Biochemist: The target is the toxin HicA from the Patescibacteria group: MAKLPNLKPREIAEILLNAGFVEETTKSAHRTYRHPTKRKYTTVSFHPGTIPQGTFRAIIRQTGMTPEEFLSYKKRKK

The starting binder is an antibody Fv, numbered sequentially along each chain: VH: QVQLVQSGAEVKKPGASVKVSCKASGYTFDINIMHWVRQAPGQGLEWMGRILPQYDYIKYAPRLQDRVTMTRDTSTSTVYMELSSLRSEDTAVYYCAREPLVPNPGGDTKGYWGQGTTVTVSS VL: DVVMTQSPLSLPVTLGQPASISCKSSQSLVGFMDNQKLNWFQQRPGQSPRRLIYKGSNRDSGVPDRFSGSGSGTDFTLKISRVEAEDVGVYYCMQTLHDPHTFGQGTRLEIK

Co-folded model of the target and the binder:
């Protein structure tokens, strides 16, 4: 199984925002990101440390993107 | 401009391995996906696998996954494909091919192919 | 594996006449953002393949406007409005939504 990079919740949230997802208001460490036109959503848990591989794959799957598409929304170095 | 320059032709015996390189040159480092594709003489195209070099994220064609290894060297903008346990049916031209996922500002969005590397497997 | 079926496999065309190549996928190729994950390539005799069309209908840079791609889901078409001598070669469709990625068998375009 291909190994995803080890990313923190904030990095995953940034990818989701760049891909057009919108953060919904919540009172917990669990934040929901929803795409307004594609009717996709996923939840990201903001605990310390990097997101486990299985959780990361589930997040990507819920967005409907391929892993490569998802990762392509991470900001690139200049 | 992006160019994909591949290593030179190789002649191998059955059971050997071959490692083909593909160097991206030009201003952009935003090679999003690099595919490896081969073409046996007189035949169509066969997808071998892909690598997303920024993250070392790799998928292999299931028919080849036991014999193919893809790697990259980000410092030289080079990707590699190694095929082991060579057989005569592995005789082919091997191509690297770029698939951009997201346009980079100021970058080239064109889908480039390398010039091809002929690998001949004969006893 | 997703099967990509091209027709015709051999396409003799008179210079200046239109040509049309069909590519059918055994599964839908609609990806994220409704992008069609279907590319077209041209391989001239003795050369590396060259991408002509990506995402079903977008011409790559430097591809003449006589080439156009259309279709969606499972049915795709490459059209050449007026065939020129330089268009001789083999044309392939490729899907990039499903693993493994797969090509059609190729369509050989020849001048009559």
């Amino acid at each position: 199984m291909a190994k995803l990079p080890n990313l923190k919740p904030r990095e995953i949230a940034e990818i989701l925002l760049n891909a057009g997802f919108v953060e919904e208001t919540t009172k917990s460490a669990h934040r929901t990101y929803r795409h307004p036109t594609k009717r996709k959503y996923t939840t990201v848990s903001f605990h310390p440390g990097t997101i486990p591989q299985g959780t990361f794959r589930a997040i990507i799957r819920q967005t409907g993107m391929t892993p490569e598409e998802f990762l392509s929304y991470k900001k690139r170095k200049k | 401009q992006v160019q994909l320059v591949q290593s030179g032709a190789e002649v191998k015996k059955p059971g050997a391995s071959v490692k083909v390189s593909c160097k991206a040159s030009g201003y952009t480092f935003d090679i999003n996906i690099m595919h490896w594709v081969r073409q046996a003489p007189g035949q169509g195209l066969e997808w071998m696998g892909r690598i997303l070099p920024q993250y070392d994220y790799i998928k292999y064609a299931p028919r080849l996954q036991d014999r193919v290894t893809m790697t990259r060297d980000t410092s030289t903008s080079t990707v590699y494909m190694e095929l082991s346990s060579l057989r005569s049916e592995d005789t082919a031209v091997y191509y690297c091919a770029r698939e951009p996922l997201v346009p980079n500002p100021g970058g080239d969005t064109k889908g480039y192919w390398g010039q091809g590397t002929t690998v001949t497997v004969s006893s | 594996d997703v099967v990509m079926t091209q027709s015709p496999l051999s396409l003799p065309v008179t210079l200046g006449q239109p040509a049309s190549i069909s590519c059918k996928s055994s599964q839908s190729l609609v990806g994220f953002m409704d992008n069609q994950k279907l590319n077209w390539f041209q391989q001239r005799p003795g050369q590396s393949p060259r991408r002509l069309i990506y995402k079903g209908s977008n011409r790559d840079s430097g591809v003449p406007d006589r080439f156009s791609g259309s279709g969606s889901g499972t049915d795709f078409t490459l059209k050449i409005s007026r065939v020129e001598a330089e268009d001789v070669g083999v044309y392939y469709c490729m899907q990039t939504l499903h693993d493994p990625h797969t090509f059609g068998q190729g369509t050989r375009l020849e001048i009559k």

Where do they meet?

Structural biologist: Around a target helix bearing E68, E69, L71 and S72, and the neighbouring loops. The heavy chain covers the target's N-terminal stretch and forms salt bridges with E68 and R76. The light chain lies against target F21 and M65 and pairs with K38 and E69. All the structures and binding changes here are computed predictions, not experimental observations.

Biochemist: What happens with heavy-chain N32->W and Y55->W?

Structural biologist: The pair is predicted to be very harmful, so the starting sequence remains the working design. Heavy-chain N32 has no consistent contact, while Y55 nestles against target P5, L71 and K74. The variant cannot be placed reliably on the target. Tryptophan may be too bulky at either position, but the two effects cannot be separated.

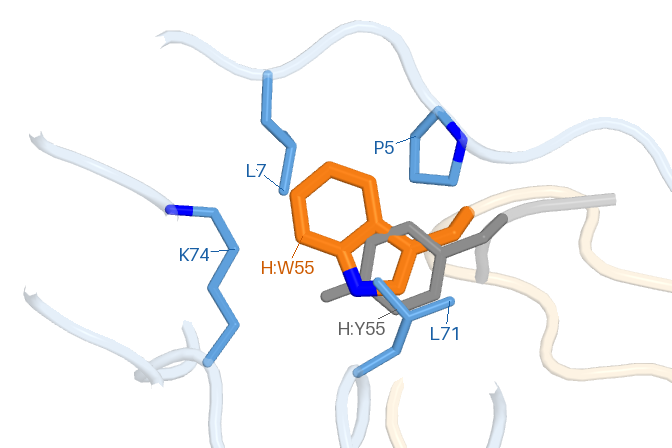
Heavy-chain Y55->W, with the old side chain gray, the new one orange, and target P5, L7, L71 and K74 blue. Only one of the repeated predictions is pictured each time, with dashes for its possible hydrogen bonds; the description keeps to bonds found in a majority of the models.

Biochemist: What about heavy-chain I31->R and P103->Y with light-chain K37->R?

Structural biologist: These are predicted to be very helpful, and all three enter the working design. Neither heavy-chain position engages the target steadily beforehand. Now R31 hydrogen-bonds to the backbone of target S72 and lies along R76, while heavy-chain Y103 rests on target S72 and Y73. Light-chain R37 keeps the lysine's salt bridge to target E69. The added surface plausibly explains the gain, though no single mutation can take the credit.

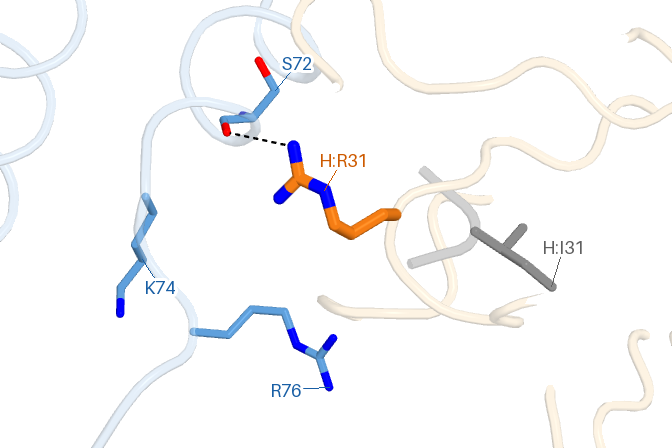
Heavy-chain I31->R beside target S72, K74 and R76.

Biochemist: How does heavy-chain Y57->V fare?

Structural biologist: It is predicted to be harmful, and tyrosine stays. The ring spans target A2, K3, L4, P67 and E68, whereas valine reaches only L4. A short, branched side chain apparently cannot bridge the N-terminal stretch and the helix. A new backbone hydrogen bond from light-chain F32 to target K38 does not make up the difference.

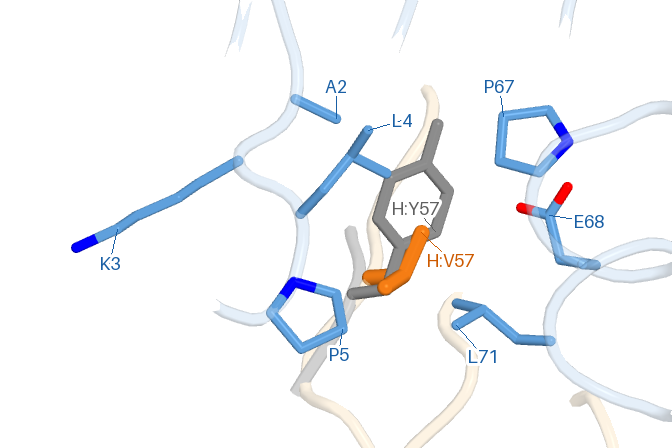
Heavy-chain Y57->V with target A2 to P5, P67, E68 and L71.

Biochemist: And heavy-chain D30->E with light-chain R37->F?

Structural biologist: The prediction is very harmful, so neither is kept. Heavy-chain D30 has no stable contact in the current model, while light-chain R37 pairs with target E69. The variant has no trustworthy placement. Phenylalanine cannot form a salt bridge, which makes it the likelier cause, but that is an inference.

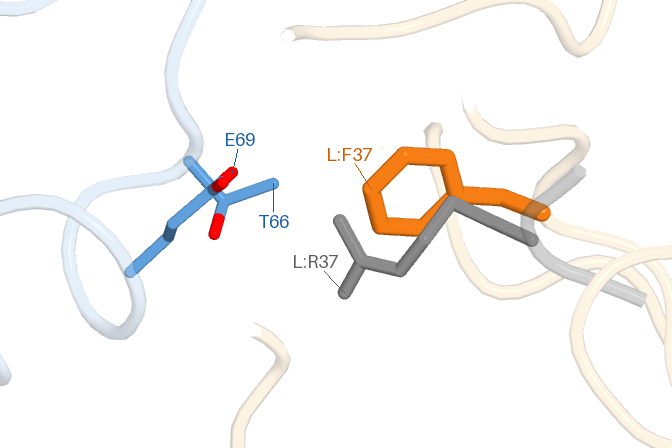
Light-chain R37->F near target T66 and E69.

Biochemist: What comes of heavy-chain Y103->F with light-chain F32->M?

Structural biologist: Together they are predicted to be very harmful and are dropped. Heavy-chain Y103 lies on target S72 and Y73, and light-chain F32 sits among target F21, H35, K38, M65 and E69. One mutation removes a hydroxyl, and the other trades a flat ring for a flexible chain. Without a dependable model of this complex, either could be responsible.

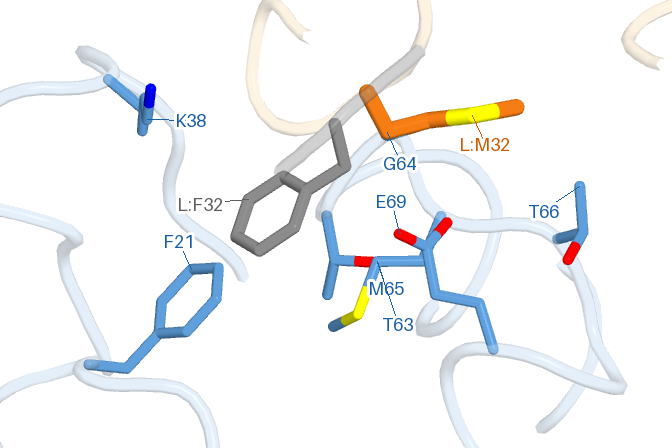
Light-chain F32->M among target F21, K38, T63 to T66 and E69.

Biochemist: Suppose heavy-chain Y103->P comes with light-chain N35->D and R37->K?

Structural biologist: That combination is predicted to be harmful, and the working design stands. Proline gives up the tyrosine's contacts with target S72 and Y73. Light-chain K37 still pairs with target E69, but position 35, previously unengaged, now brings a negative charge near that glutamate. Heavy-chain V102 and light-chain F32 also lose touch with E69. Lost packing and repulsion may both contribute.

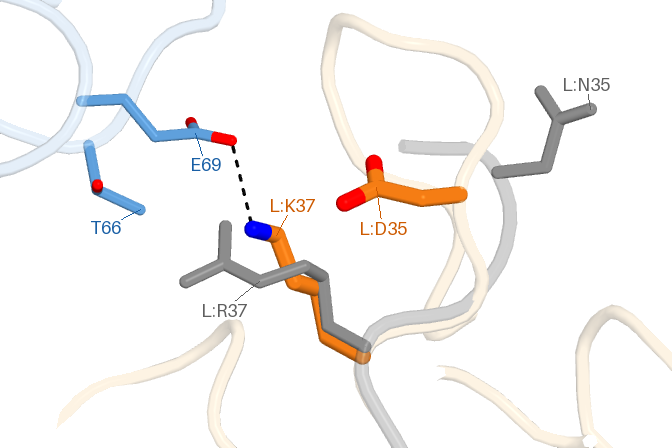
Light-chain R37->K and N35->D beside target T66 and E69.

Biochemist: What does heavy-chain V102->P do?

Structural biologist: It is predicted to be helpful and joins the working design. Valine touches target E69, while proline fits against both E68 and E69. Light-chain F32 gains a backbone hydrogen bond to target K38, although heavy-chain Y57 lets go of target E68. Proline restricts the backbone, so it may also hold CDR-H3 in a shape that suits the helix.

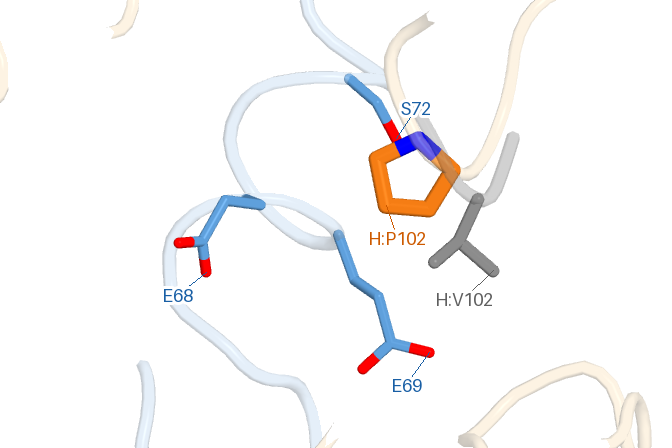
Heavy-chain V102->P with target E68, E69 and S72.

Biochemist: How about heavy-chain D30->M with light-chain D34->W?

Structural biologist: This variant is predicted to be harmful and is set aside. In the working design as now modelled, heavy-chain D30 pairs with target R76, and light-chain D34 with target K38. Methionine makes no lasting contact, and tryptophan leans on K38 without complementing its charge. Heavy-chain R31 also ends up near the like-charged target R76. These basic target residues seem to prefer acidic partners.

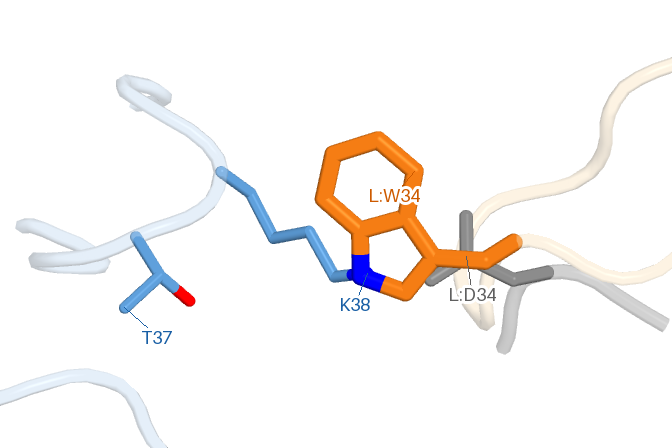
Light-chain D34->W next to target T37 and K38.

Biochemist: And heavy-chain L101->I?

Structural biologist: It is predicted to be harmless, with essentially no change, so leucine stays. Both side chains rest against target S72. They have the same size and similar hydrophobicity, and this contact appears indifferent to where the chain branches.

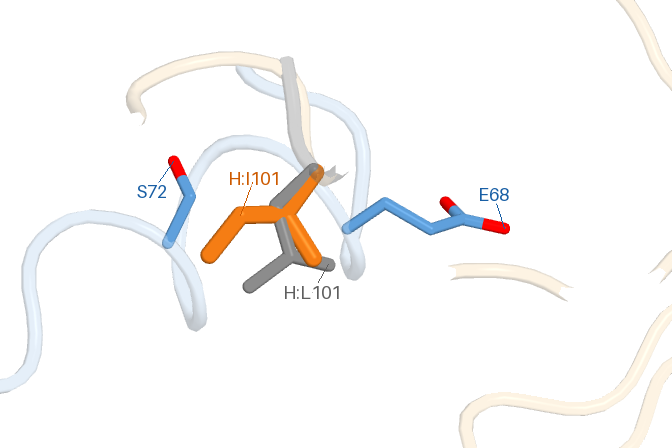
Heavy-chain L101->I near target E68 and S72.

Biochemist: What is the effect of heavy-chain Y103->S?

Structural biologist: Serine is predicted to be very harmful and is not adopted. Like tyrosine, it touches target S72 and Y73 and hydrogen-bonds with S72, so the local contacts hardly explain the drop. Elsewhere, heavy-chain P102 loses target E68, and target K38 loses its hydrogen bond with light-chain F32 and its salt bridge with light-chain D34. The large ring may help seat the wider interface.

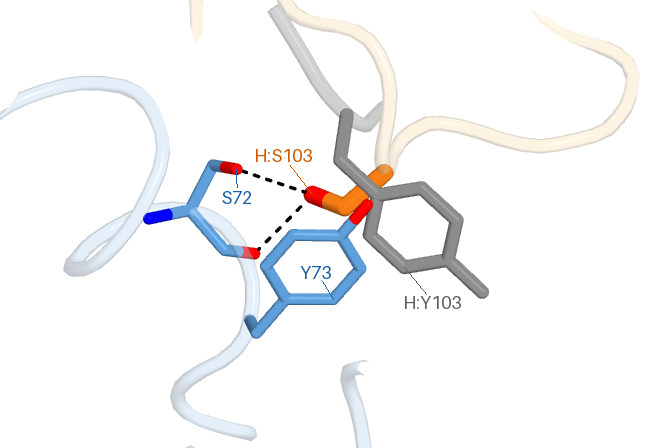
Heavy-chain Y103->S with target S72 and Y73.

Biochemist: What about heavy-chain D30->Y and Y55->I?

Structural biologist: They are predicted to be harmful, leaving the working design unchanged. Tyrosine at 30 only grazes target R76, where aspartate forms a salt bridge. Isoleucine at 55 keeps contact with target L71 but loses P5, K74 and the hydrogen bond to the L71 backbone. New contacts from heavy-chain I58 and K59 to the target's N-terminus apparently do not compensate.

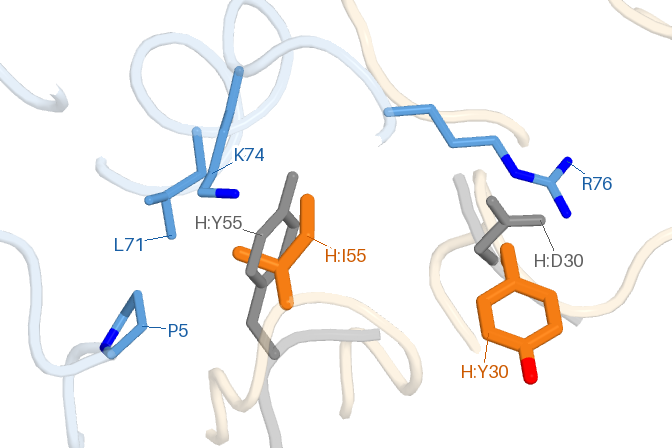
Heavy-chain Y55->I and D30->Y with target P5, L71, K74 and R76.

Biochemist: How do heavy-chain R31->G and Q54->E fare?

Structural biologist: The pair is predicted to be helpful, and both are carried forward. Glycine surrenders the arginine's hydrogen bonds to the backbone of target S72 and K74, and scarcely reaches R76. Position 54, previously without a steady partner, now lies against target R76 and forms a salt bridge. Light-chain M33 also gains target E69 and Y73. Exchanging a positive neighbour of R76 for a negative one plausibly helps, though neither mutation is tested alone.

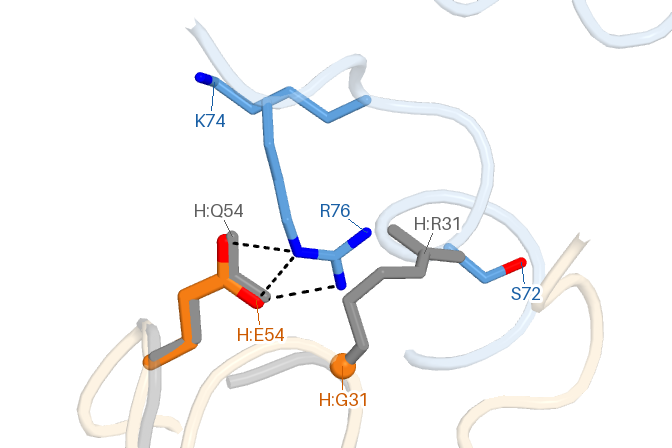
Heavy-chain R31->G and Q54->E beside target S72, K74 and R76.

Biochemist: What happens with heavy-chain P102->D and Y103->N plus light-chain F32->L?

Structural biologist: The predicted effect is harmful, and none is retained. Aspartate loses the proline's contacts with target E68 and E69, whose charges may repel it. Asparagine hydrogen-bonds with target S72 and R76 but leaves Y73. The binder shifts, and light-chain L32 lies on target G64, M65 and T66, without the phenylalanine's contacts with F21, H35, K38 and E69.

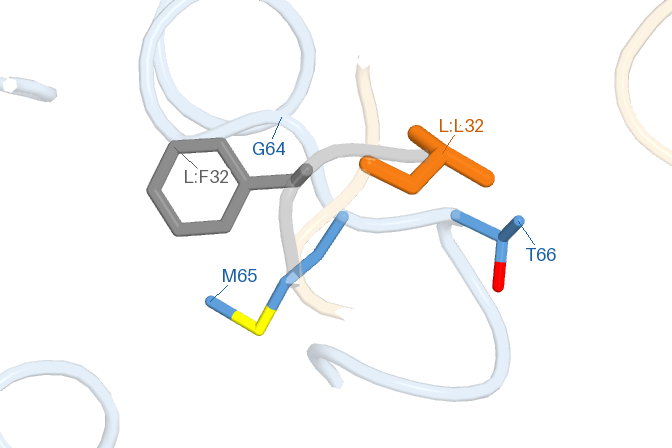
Light-chain F32->L by target G64, M65 and T66, with the old binder overlaid on the new pose.

Biochemist: And heavy-chain Y57->G and P102->Q with light-chain L97->F?

Structural biologist: This set is predicted to be very harmful and is discarded. Beforehand, heavy-chain Y57 covers target A2 to L4 and P67, heavy-chain P102 meets target E68 and E69, and light-chain L97 just brushes target T66 and E69. No convincing arrangement emerges for the variant. Losing the ring at 57 fits the valine result, but the other mutations may matter too.

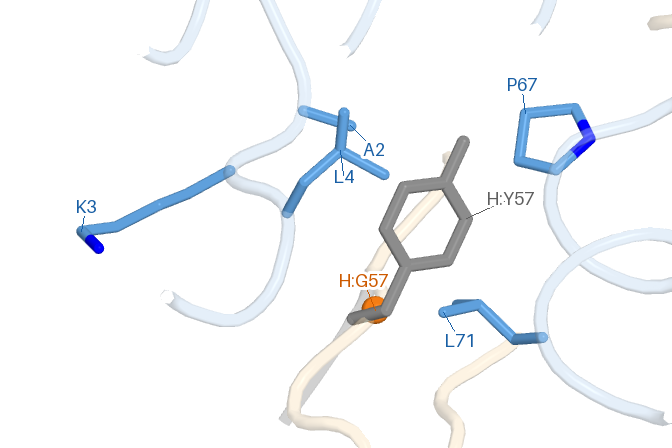
Heavy-chain Y57->G by target A2 to L4, P67 and L71, with the variant overlaid on the earlier design's pose.

Biochemist: What comes of heavy-chain P102->R and Y103->P?

Structural biologist: They are predicted to be very harmful, so the working design holds. Arginine leaves target E68 and E69, despite its opposite charge, for Y73 and the S72 backbone. Proline at 103 loses the tyrosine's hold on those same residues, and light-chain F32 loses its backbone hydrogen bonds to target K38 and E69. An arginine next door seems a poor substitute for the ring.

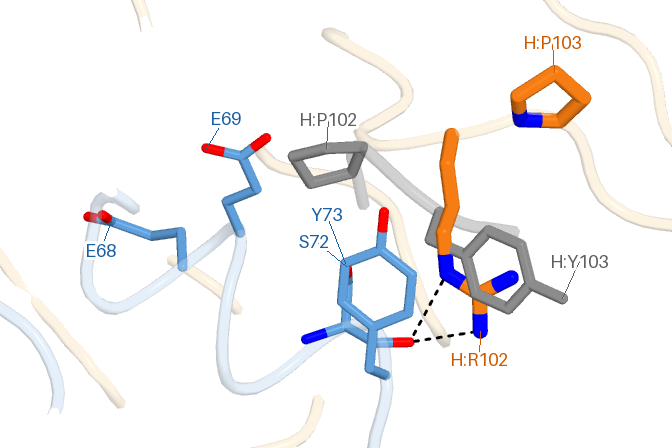
Heavy-chain P102->R and Y103->P with target E68, E69, S72 and Y73.

Biochemist: How about heavy-chain E54->K and P102->Y with light-chain F32->H?

Structural biologist: That variant is predicted to be very harmful and is not kept. Lysine trades the salt bridge with target R76 for a hydrogen bond to the K74 backbone. Tyrosine only skims target E69, where proline fits against E68 and E69. The binder moves, and light-chain H32 sits on target G64, M65 and T66, away from F21, H35 and K38. Any of these losses could contribute.

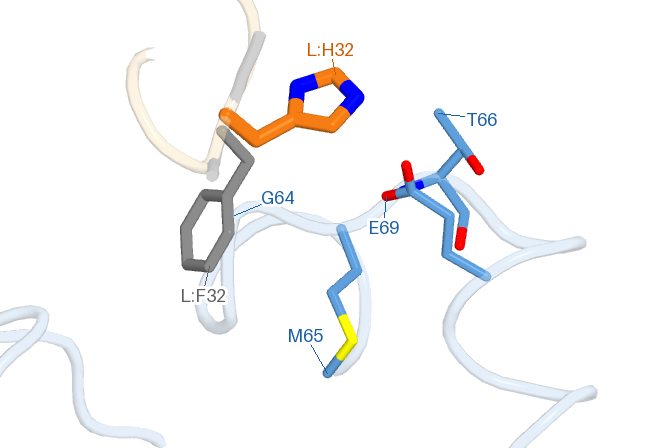
Light-chain F32->H by target G64, M65, T66 and E69, with the old binder overlaid on the new pose.

Biochemist: Which design comes out best overall?

Structural biologist: The one carrying heavy-chain I31->G, Q54->E, V102->P and P103->Y with light-chain K37->R. It is predicted to be far better than the start, and its interface is modelled with confidence. Its sequence is: VH: QVQLVQSGAEVKKPGASVKVSCKASGYTFDGNIMHWVRQAPGQGLEWMGRILPEYDYIKYAPRLQDRVTMTRDTSTSTVYMELSSLRSEDTAVYYCAREPLPYNPGGDTKGYWGQGTTVTVSS VL: DVVMTQSPLSLPVTLGQPASISCKSSQSLVGFMDNQRLNWFQQRPGQSPRRLIYKGSNRDSGVPDRFSGSGSGTDFTLKISRVEAEDVGVYYCMQTLHDPHTFGQGTRLEIK

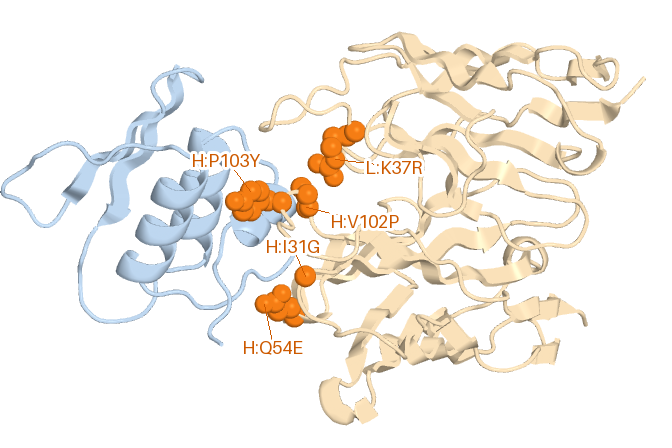
The whole final complex, with the target pale blue, the binder pale orange, and side chains that differ from the start as orange spheres.

Biochemist: So what does this target want from a binder?

Structural biologist: The predictions favor aromatic rings around the helix. Single mutations support tyrosine at heavy-chain 57, across the target's N-terminal stretch, and at heavy-chain 103, over target S72 and Y73. They also support proline at heavy-chain 102, against target E68 and E69, while heavy-chain 101 accepts leucine or isoleucine. Heavy-chain Y55 near target L71 and light-chain F32 near target F21 and M65 look valuable too, though that evidence comes from combined mutations.

The favored designs also match charges: heavy-chain E54 with target R76, light-chain D34 with target K38, heavy-chain R50 with target E68, and light-chain R37 with target E69. The predictions argue against shrinking the aromatic side chains, replacing salt-bridge partners with hydrophobic residues, and placing acids beside the target's E68 and E69.